The site on this ribosomal-protein-alanine acetyltransferase from Sutterella posed a mixed chemical problem. Its strands and loops set aliphatic and aromatic side chains among glutamates, arginines and exposed backbone, so a binder had to cover greasy surface without stranding the polar groups beside it. The binder was a 65-residue helical miniprotein. All the structures and binding effects here were predicted from modelled interfaces, and none was measured.

Target sequence: MRAGSPTIRPMTADDLDEVARLEHEVEVTPWSCSGFEDALTHHRRAVVLEDEGRIAAWAVLMPVVDETELLILGTAKAAQRKGFATALMRHEVDCARADGMVRMHLEVRASNAPAIGLYEKLGFERVGLRKGYYLVDGQREDAVLMCLEITKNGGEDAR

Starting binder: MLKEEVIEALEELIKKLPEGSRAQIRATMALRKVEMGYPPNLDPDNEEDYRFYAEEVEELAEEAQ

Structure prediction before any mutation:
Amino acid sequence: MRAGSPTIRPMTADDLDEVARLEHEVEVTPWSCSGFEDALTHHRRAVVLEDEGRIAAWAVLMPVVDETELLILGTAKAAQRKGFATALMRHEVDCARADGMVRMHLEVRASNAPAIGLYEKLGFERVGLRKGYYLVDGQREDAVLMCLEITKNGGEDAR
Amino acid sequence: MLKEEVIEALEELIKKLPEGSRAQIRATMALRKVEMGYPPNLDPDNEEDYRFYAEEVEELAEEAQ
């Protein structure tokens, strides 16, 4: 049940080596440790979800005025398919709403059907496509652009 | 456009666009993403890697007119 529930907290400099390592295990184009260092600036919001004392998921967001963009969302390989990415995203949408954000944007590889499905379940809509945007191992892949309109009735119950 | 040219163009657009406008927010987001190297693995000396940023610069410049 909720006993032993995961904890969401700010990412810190002490997390960087571990987050970068976990990112490299799961991401096709992983961010470097220096990329995560940059994410700890005051222009970014960086968070981790811990489960049983281990980092299970991480996210980096970039708020600008009243809009924010999700730059990174990842789940540790050993922690996948346990709902941690969904839990982190719901938490971050609630935080964005509390901070006065009205939209959350993201870009995602078109082949990443699990992530797109997660975002659609959370209410994100596809708003564009950039053909050949990503370069992966010498081949181009499209980016799907998605956006969530954030309503002021935060914390809506599942009833 | 190369990385540095994109940055310079976005900086100029941000100065011209109405404060707080949707266009200024887009330009600011684009600038911060280019500066951090998003998406990963872009070559700052390869114009093809920055073509979508260049397209966004052109779109925003039209809106600033």

In the starting model, the binder's second helix laid I25, T28 and M29 against the strand region around target M62 and V64, while R22 paired with target E67 and K33 with target E69 and E107. Binder M36 and the following loop met target W31, Y133 and Y134. From the third helix, D49 and E56 formed salt bridges to target R140 and R130. Each mutant was made from, and compared with, the best design up to that point, which I call the baseline.

Relative to the starting design, E47P did not appreciably alter the predicted association with the target. Neither the glutamate nor the proline held a steady target contact from this position in the third helix. Proline often disrupts helices, but here it seemed to be tolerated. The baseline stayed as it was.

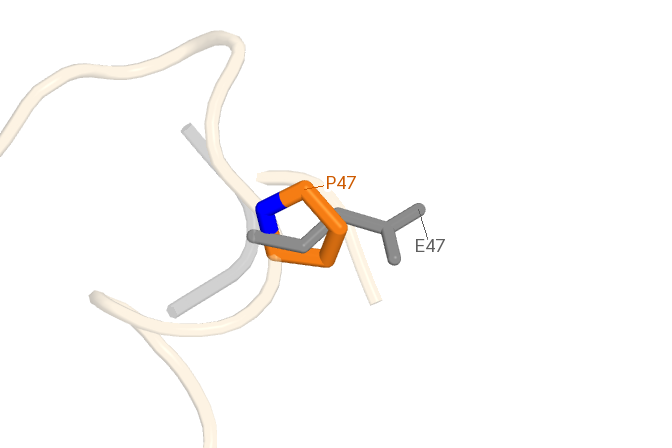
Binder mutation E47P, with the old side chain gray and the new one orange; target residues, blue in these close-ups, are too distant to appear here. Only one of the repeated predictions is pictured each time, with dashes for its possible hydrogen bonds; the text counts only contacts that most of the models share.

The complex with the M29L mutant was predicted to be less tight than the baseline. From the second helix, methionine had reached across target M62, V64, E67, T68 and H105, whereas leucine touched only V64. Both are hydrophobic, so the loss probably came from shape, with the shorter, branched side chain covering less of the patch. Methionine was kept.

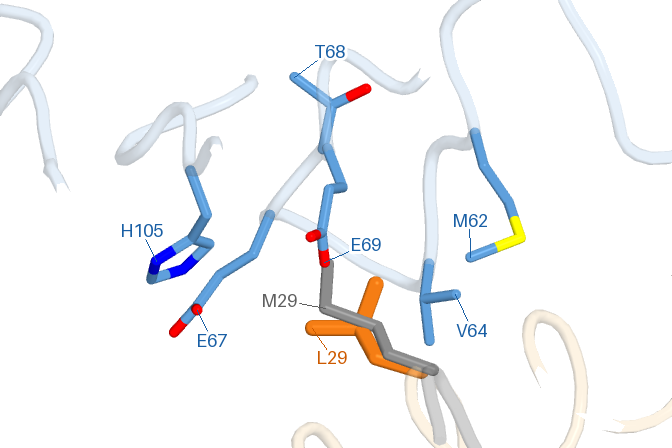
Binder M29L beside target M62, V64, E67, T68, E69 and H105.

For M29Y, the computed effect on binding was strongly unfavorable. The model could not place the mutant with confidence, leaving no reliable tyrosine contacts to set against those of methionine. A rigid ring tipped with a hydroxyl may have been hard to accommodate, but that is conjecture, and the mutation was dropped.

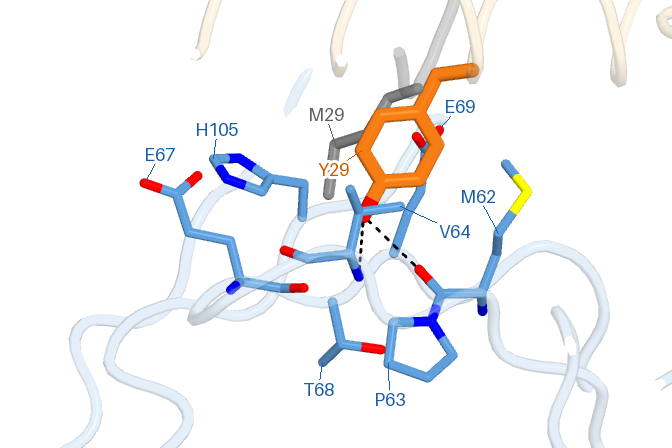
Binder M29Y with target M62, P63, V64, E67, T68, E69 and H105.

The L42Y mutant behaved in the model as an improved binder. Leucine, in the loop between the second and third helices, had made no lasting contact with the target. Tyrosine formed a hydrogen bond to the backbone of target Y133, and its extra reach and polar tip plausibly gave the loop a new point of attachment. This mutant became the baseline.

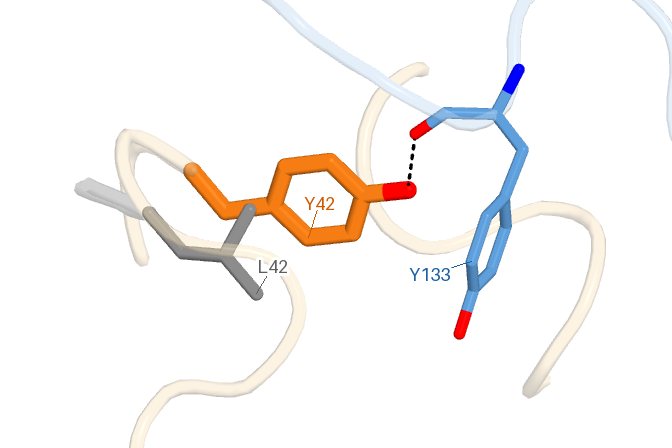
Binder L42Y next to target Y133.

According to the structural model, E56D increased binding. Aspartate kept the salt bridge that glutamate had made from the third helix to target R130. Elsewhere, binder R51 gained a hydrogen bond to the backbone of target G132, and binder K33 was no longer close to the like charge of R130. The shorter acid may have settled the helix into a better position. It was carried forward with L42Y.

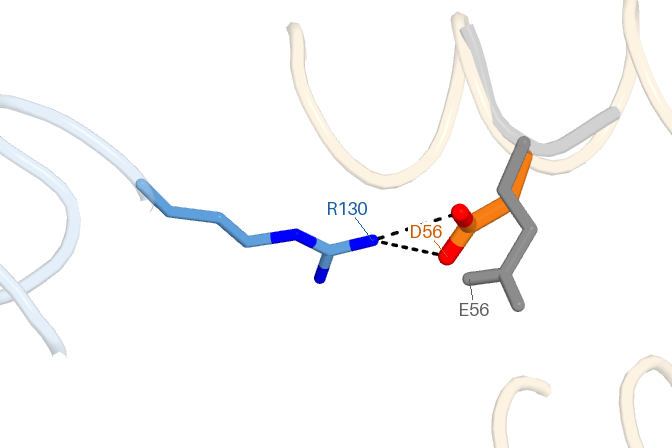
Binder E56D next to target R130.

Compared with that baseline, R32L left the predicted association about the same. On the second helix, arginine had lain against target H43 and M62 and hydrogen-bonded to H43 and the backbone of P63. Leucine retained only the contact with M62. Those hydrogen bonds apparently contributed little on balance, perhaps because water could satisfy the same groups. R32 stayed.

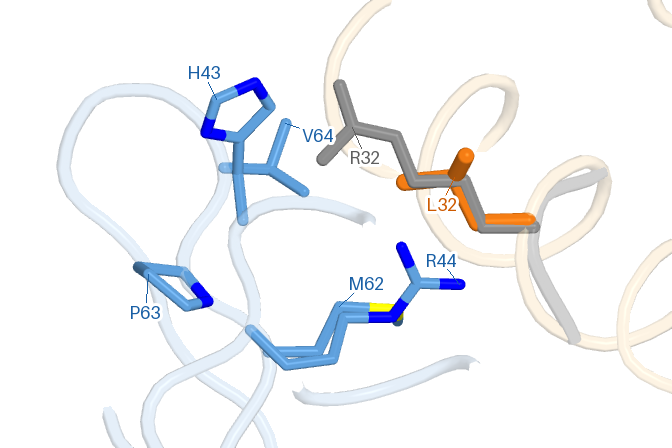
Binder R32L among target H43, R44, M62, P63 and V64.

The F52N complex was predicted to be tighter than the baseline. Phenylalanine, on the third helix, had rested on target R130, K131 and Y133. Asparagine still touched R130 and Y133 and added a hydrogen bond to the K131 backbone, suggesting that a small amide suited this polar stretch better than a ring.

The surroundings shifted too, so that bond may not have been the whole explanation. Binder Y53 gained a hydrogen bond to target Y133, and M29 reached target E69. Binder K33 left target M62 and approached R130 again, while R51 lost its bond to target G132 and its proximity to the like charge of R140. F52N joined L42Y and E56D in the baseline.

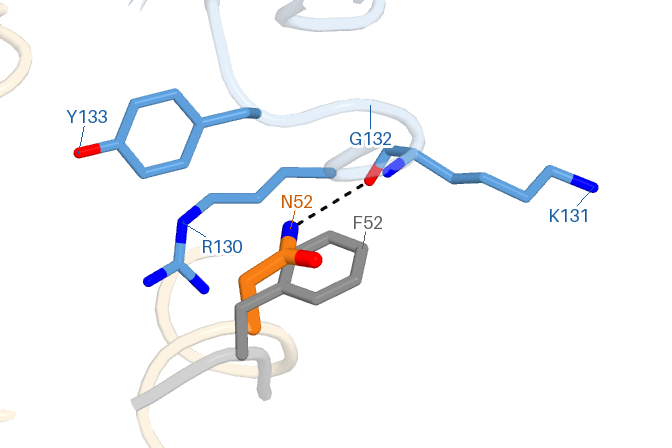
Binder F52N against target R130, K131, G132 and Y133.

R51K came out neutral for predicted binding. In the new baseline, this third-helix arginine donated a hydrogen bond to the backbone of target K131. Lysine preserved the charge but found no steady partner, which suggested that the bond was dispensable. The mutation was not adopted.

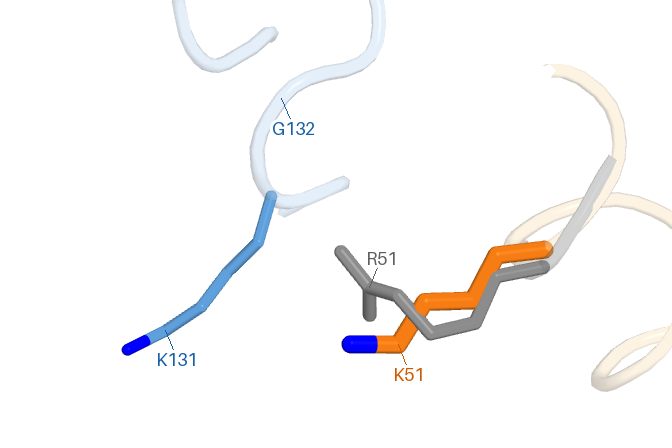
Binder R51K near target K131 and G132.

The M29F mutant was modelled as roughly equivalent to the baseline. Phenylalanine covered the same target residues as methionine: M62, V64, E67, T68, E69 and H105. An aromatic ring could therefore fit, which cast suspicion on the hydroxyl of the earlier tyrosine, although that mutant had been made on a different baseline. With nothing gained, methionine remained.

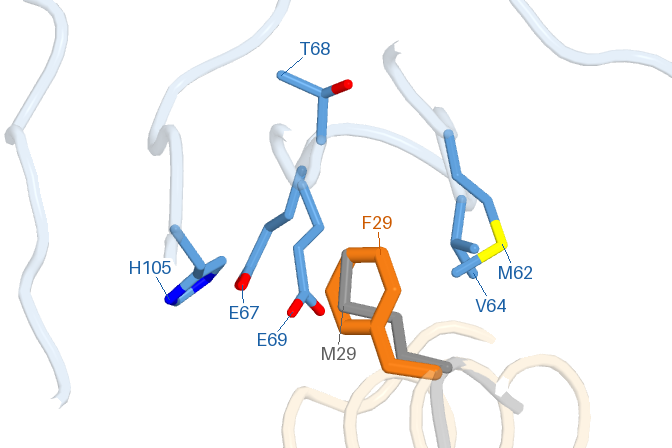
Binder M29F over target M62, V64, E67, T68, E69 and H105.

In the model, P40A left binding essentially unaffected. The loop proline now sat against target T29, and alanine did likewise. A small nonpolar side chain seemed sufficient, with no evident need for proline's backbone constraint. The baseline was unchanged.

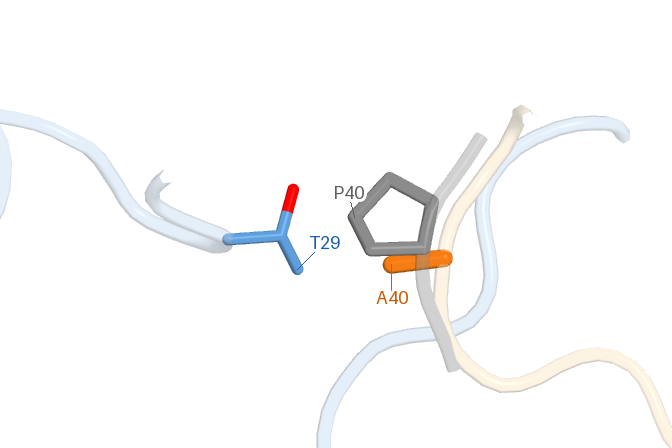
Binder P40A beside target T29.

Relative to the baseline, R22A made little difference to the predicted association. This second-helix arginine had formed a salt bridge with target E67, but it had also lain against the positively charged target R103. Alanine only grazed E67. Losing an attraction and a repulsion together may have come close to cancelling out, and R22 was retained.

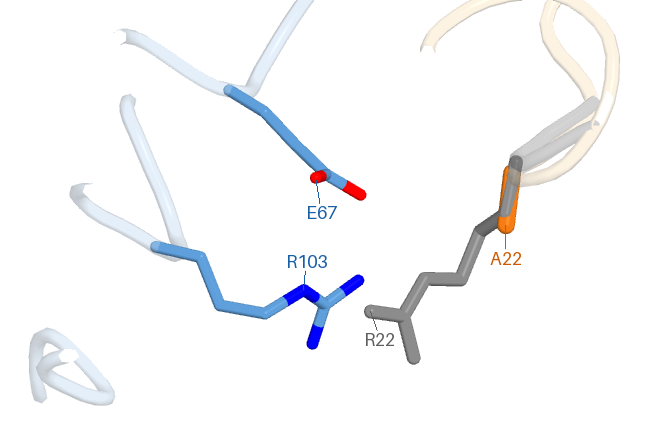
Binder R22A with target E67 and R103.

The N46D complex was expected to be about as tight as the baseline. Asparagine, in the loop just before the third helix, had only brushed target R140. An acid might have paired with that arginine, but the aspartate made no steady target contact, and it was not kept.

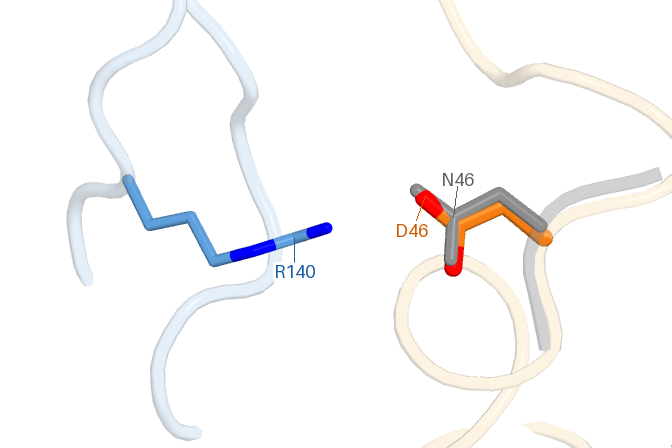
Binder N46D near target R140.

The computed effect of N41Y was unfavorable. The loop asparagine had touched target L135 and hydrogen-bonded to its backbone. Tyrosine preserved both interactions and also reached target T29 and Y134, while binder Y38 gained a bond to the backbone of target L71. However, binder P39 lost Y134, P40 lost T29, and M29 lost target E69. The ring seemed to have displaced its neighbors from surface they already covered, so asparagine stayed.

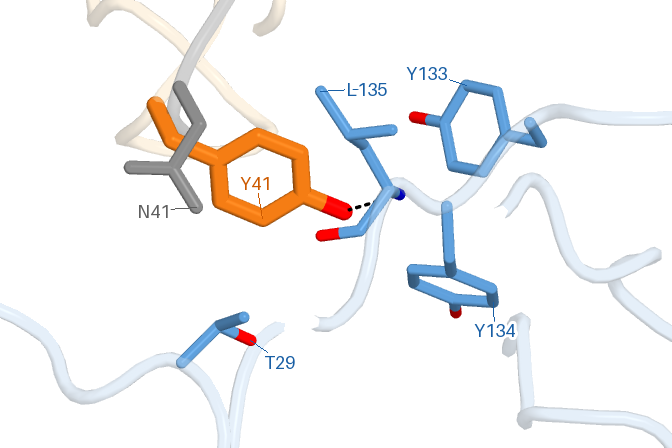
Binder N41Y among target T29, Y133, Y134 and L135.

The M36F mutant behaved much like the baseline in the prediction. At the end of the second helix, methionine had touched target W31 and L71. Phenylalanine kept W31 but exchanged L71 for D38 and R44. This looked like an even trade at a position with room for either hydrophobic side chain, and it was not carried forward.

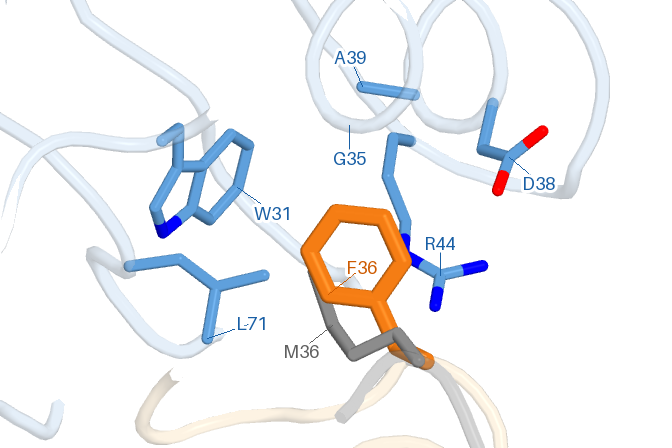
Binder M36F with target W31, G35, D38, A39, R44 and L71.

According to the model, R51D had no clear effect on binding. Aspartate gave up the arginine's hydrogen bond to the target K131 backbone and formed no stable contact in its place. Since both lysine and a full charge reversal were tolerated, this side chain probably mattered little to the interface. The baseline kept R51.

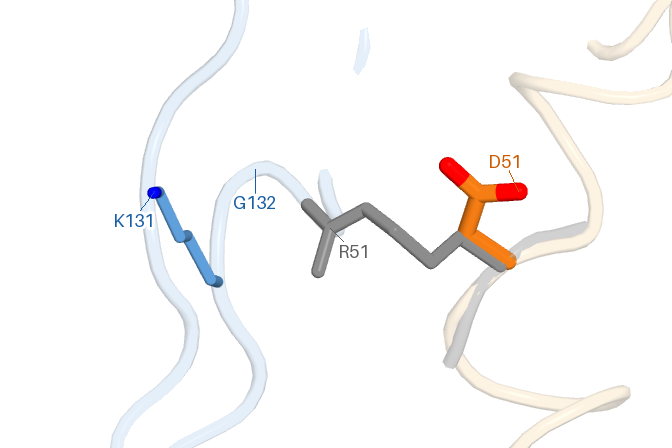
Binder R51D near target K131 and G132.

Against the baseline, D49S greatly weakened the predicted association. Aspartate had formed a salt bridge from the third helix to target R140, which serine scarcely reached. Binder N41 and Y42 also lost their hydrogen bonds to the backbone of target L135 and Y133, and Y53 no longer rested on Y133. New contacts from binder Y38 to target L71 and from P40 to target W31 did not compensate. I would infer that the salt bridge helped hold the loop and third helix in register. The mutation was discarded.

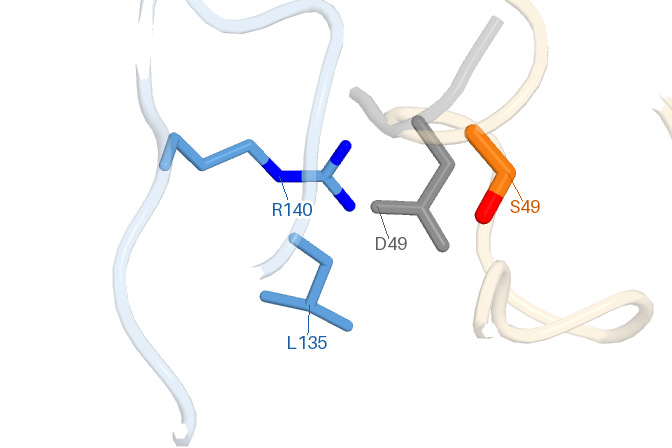
Binder D49S with target L135 and R140.

The I25Y complex was predicted to be far less tight than the baseline. Isoleucine, on the second helix, had fitted against target V64, V65 and E67. Tyrosine kept V64 and E67 but left V65 for H105, which binder M29 then no longer touched. Binder K33 moved away from target R130, but any relief of repulsion was insufficient. The larger ring probably intruded on the methionine's territory, and isoleucine was kept.

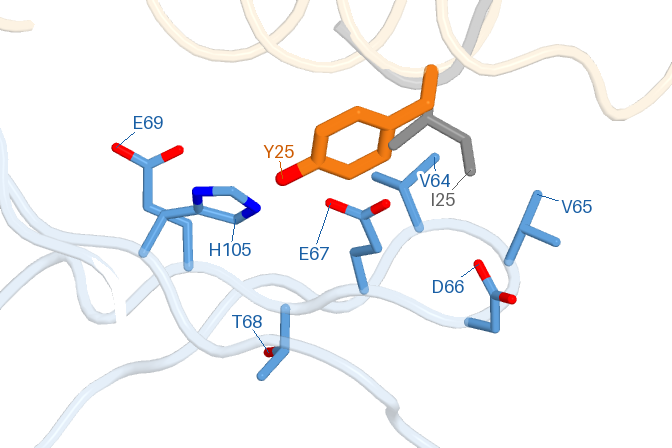
Binder I25Y beside target V64, V65, D66, E67, T68, E69 and H105.

M29E was likewise computed to be unfavorable for binding. Of the methionine's broad footprint, glutamate preserved packing only with target M62 and V64, and it brought a negative charge close to target E67 and E69. Reduced coverage and repulsion were the likely causes, so the baseline stood.

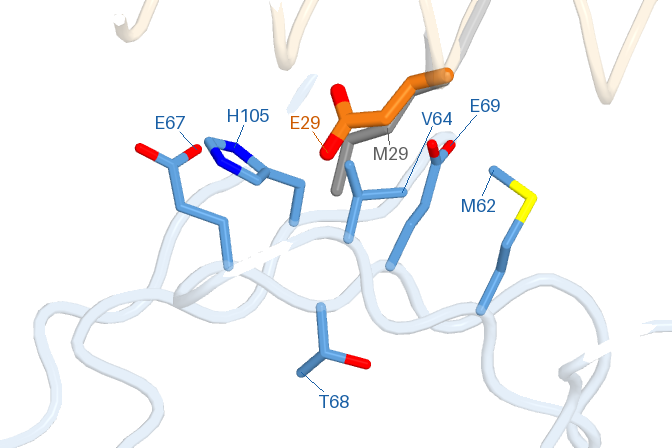
Binder M29E with target M62, V64, E67, T68, E69 and H105.

The E48R mutant was modelled as a binder on a par with the baseline. This third-helix glutamate had made only glancing contact with target R140. Arginine lay against R140 despite their like charges, and binder R51 lost its bond to the target K131 backbone. Added packing may have offset the repulsion, though the contacts did not settle the matter. It was not adopted.

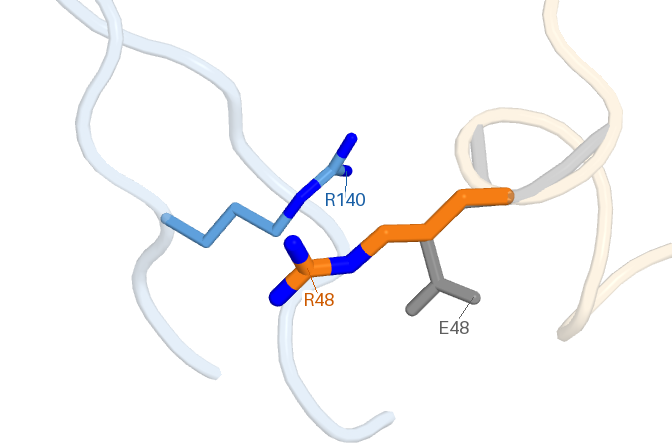
Binder E48R next to target R140.

The best design overall carried L42Y, F52N and E56D. Its interface was modelled with confidence, and it was predicted to bind far better than the starting design.

Final binder: MLKEEVIEALEELIKKLPEGSRAQIRATMALRKVEMGYPPNYDPDNEEDYRNYAEDVEELAEEAQ

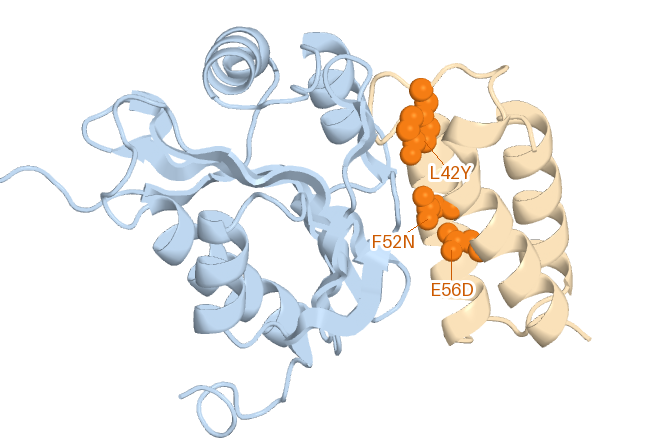
The final complex, with the target pale blue, the binder pale orange and the side chains that differ from the start shown as orange spheres.

Taken together, the predictions favored a binder that combined fitted hydrophobic packing with well-placed polar partners. Over the target patch around M62, V64 and H105, they favored a compact aliphatic isoleucine at binder position 25 and a long or broad nonpolar side chain at 29, either methionine or phenylalanine. Tyrosine was strongly disfavored at both positions, and leucine and glutamate also fared worse at 29.

Along the target stretch from R130 to R140, the predictions favored an acid at binder position 49 for R140 and the shorter acid, aspartate, at 56 for R130. They also favored side chains able to hydrogen-bond to the target backbone: tyrosine at 42, and asparagine at 41 and 52. Removing the charge at 49 or crowding the loop with a ring at 41 were changes to avoid. Binder positions 22, 32, 36, 40, 46, 47, 48 and 51 tolerated the substitutions tried, while the contribution of K33's salt bridges went untested. Throughout, the models favored additions that complemented the existing fit, and extra bulk did not help where it took over a neighbor's contacts.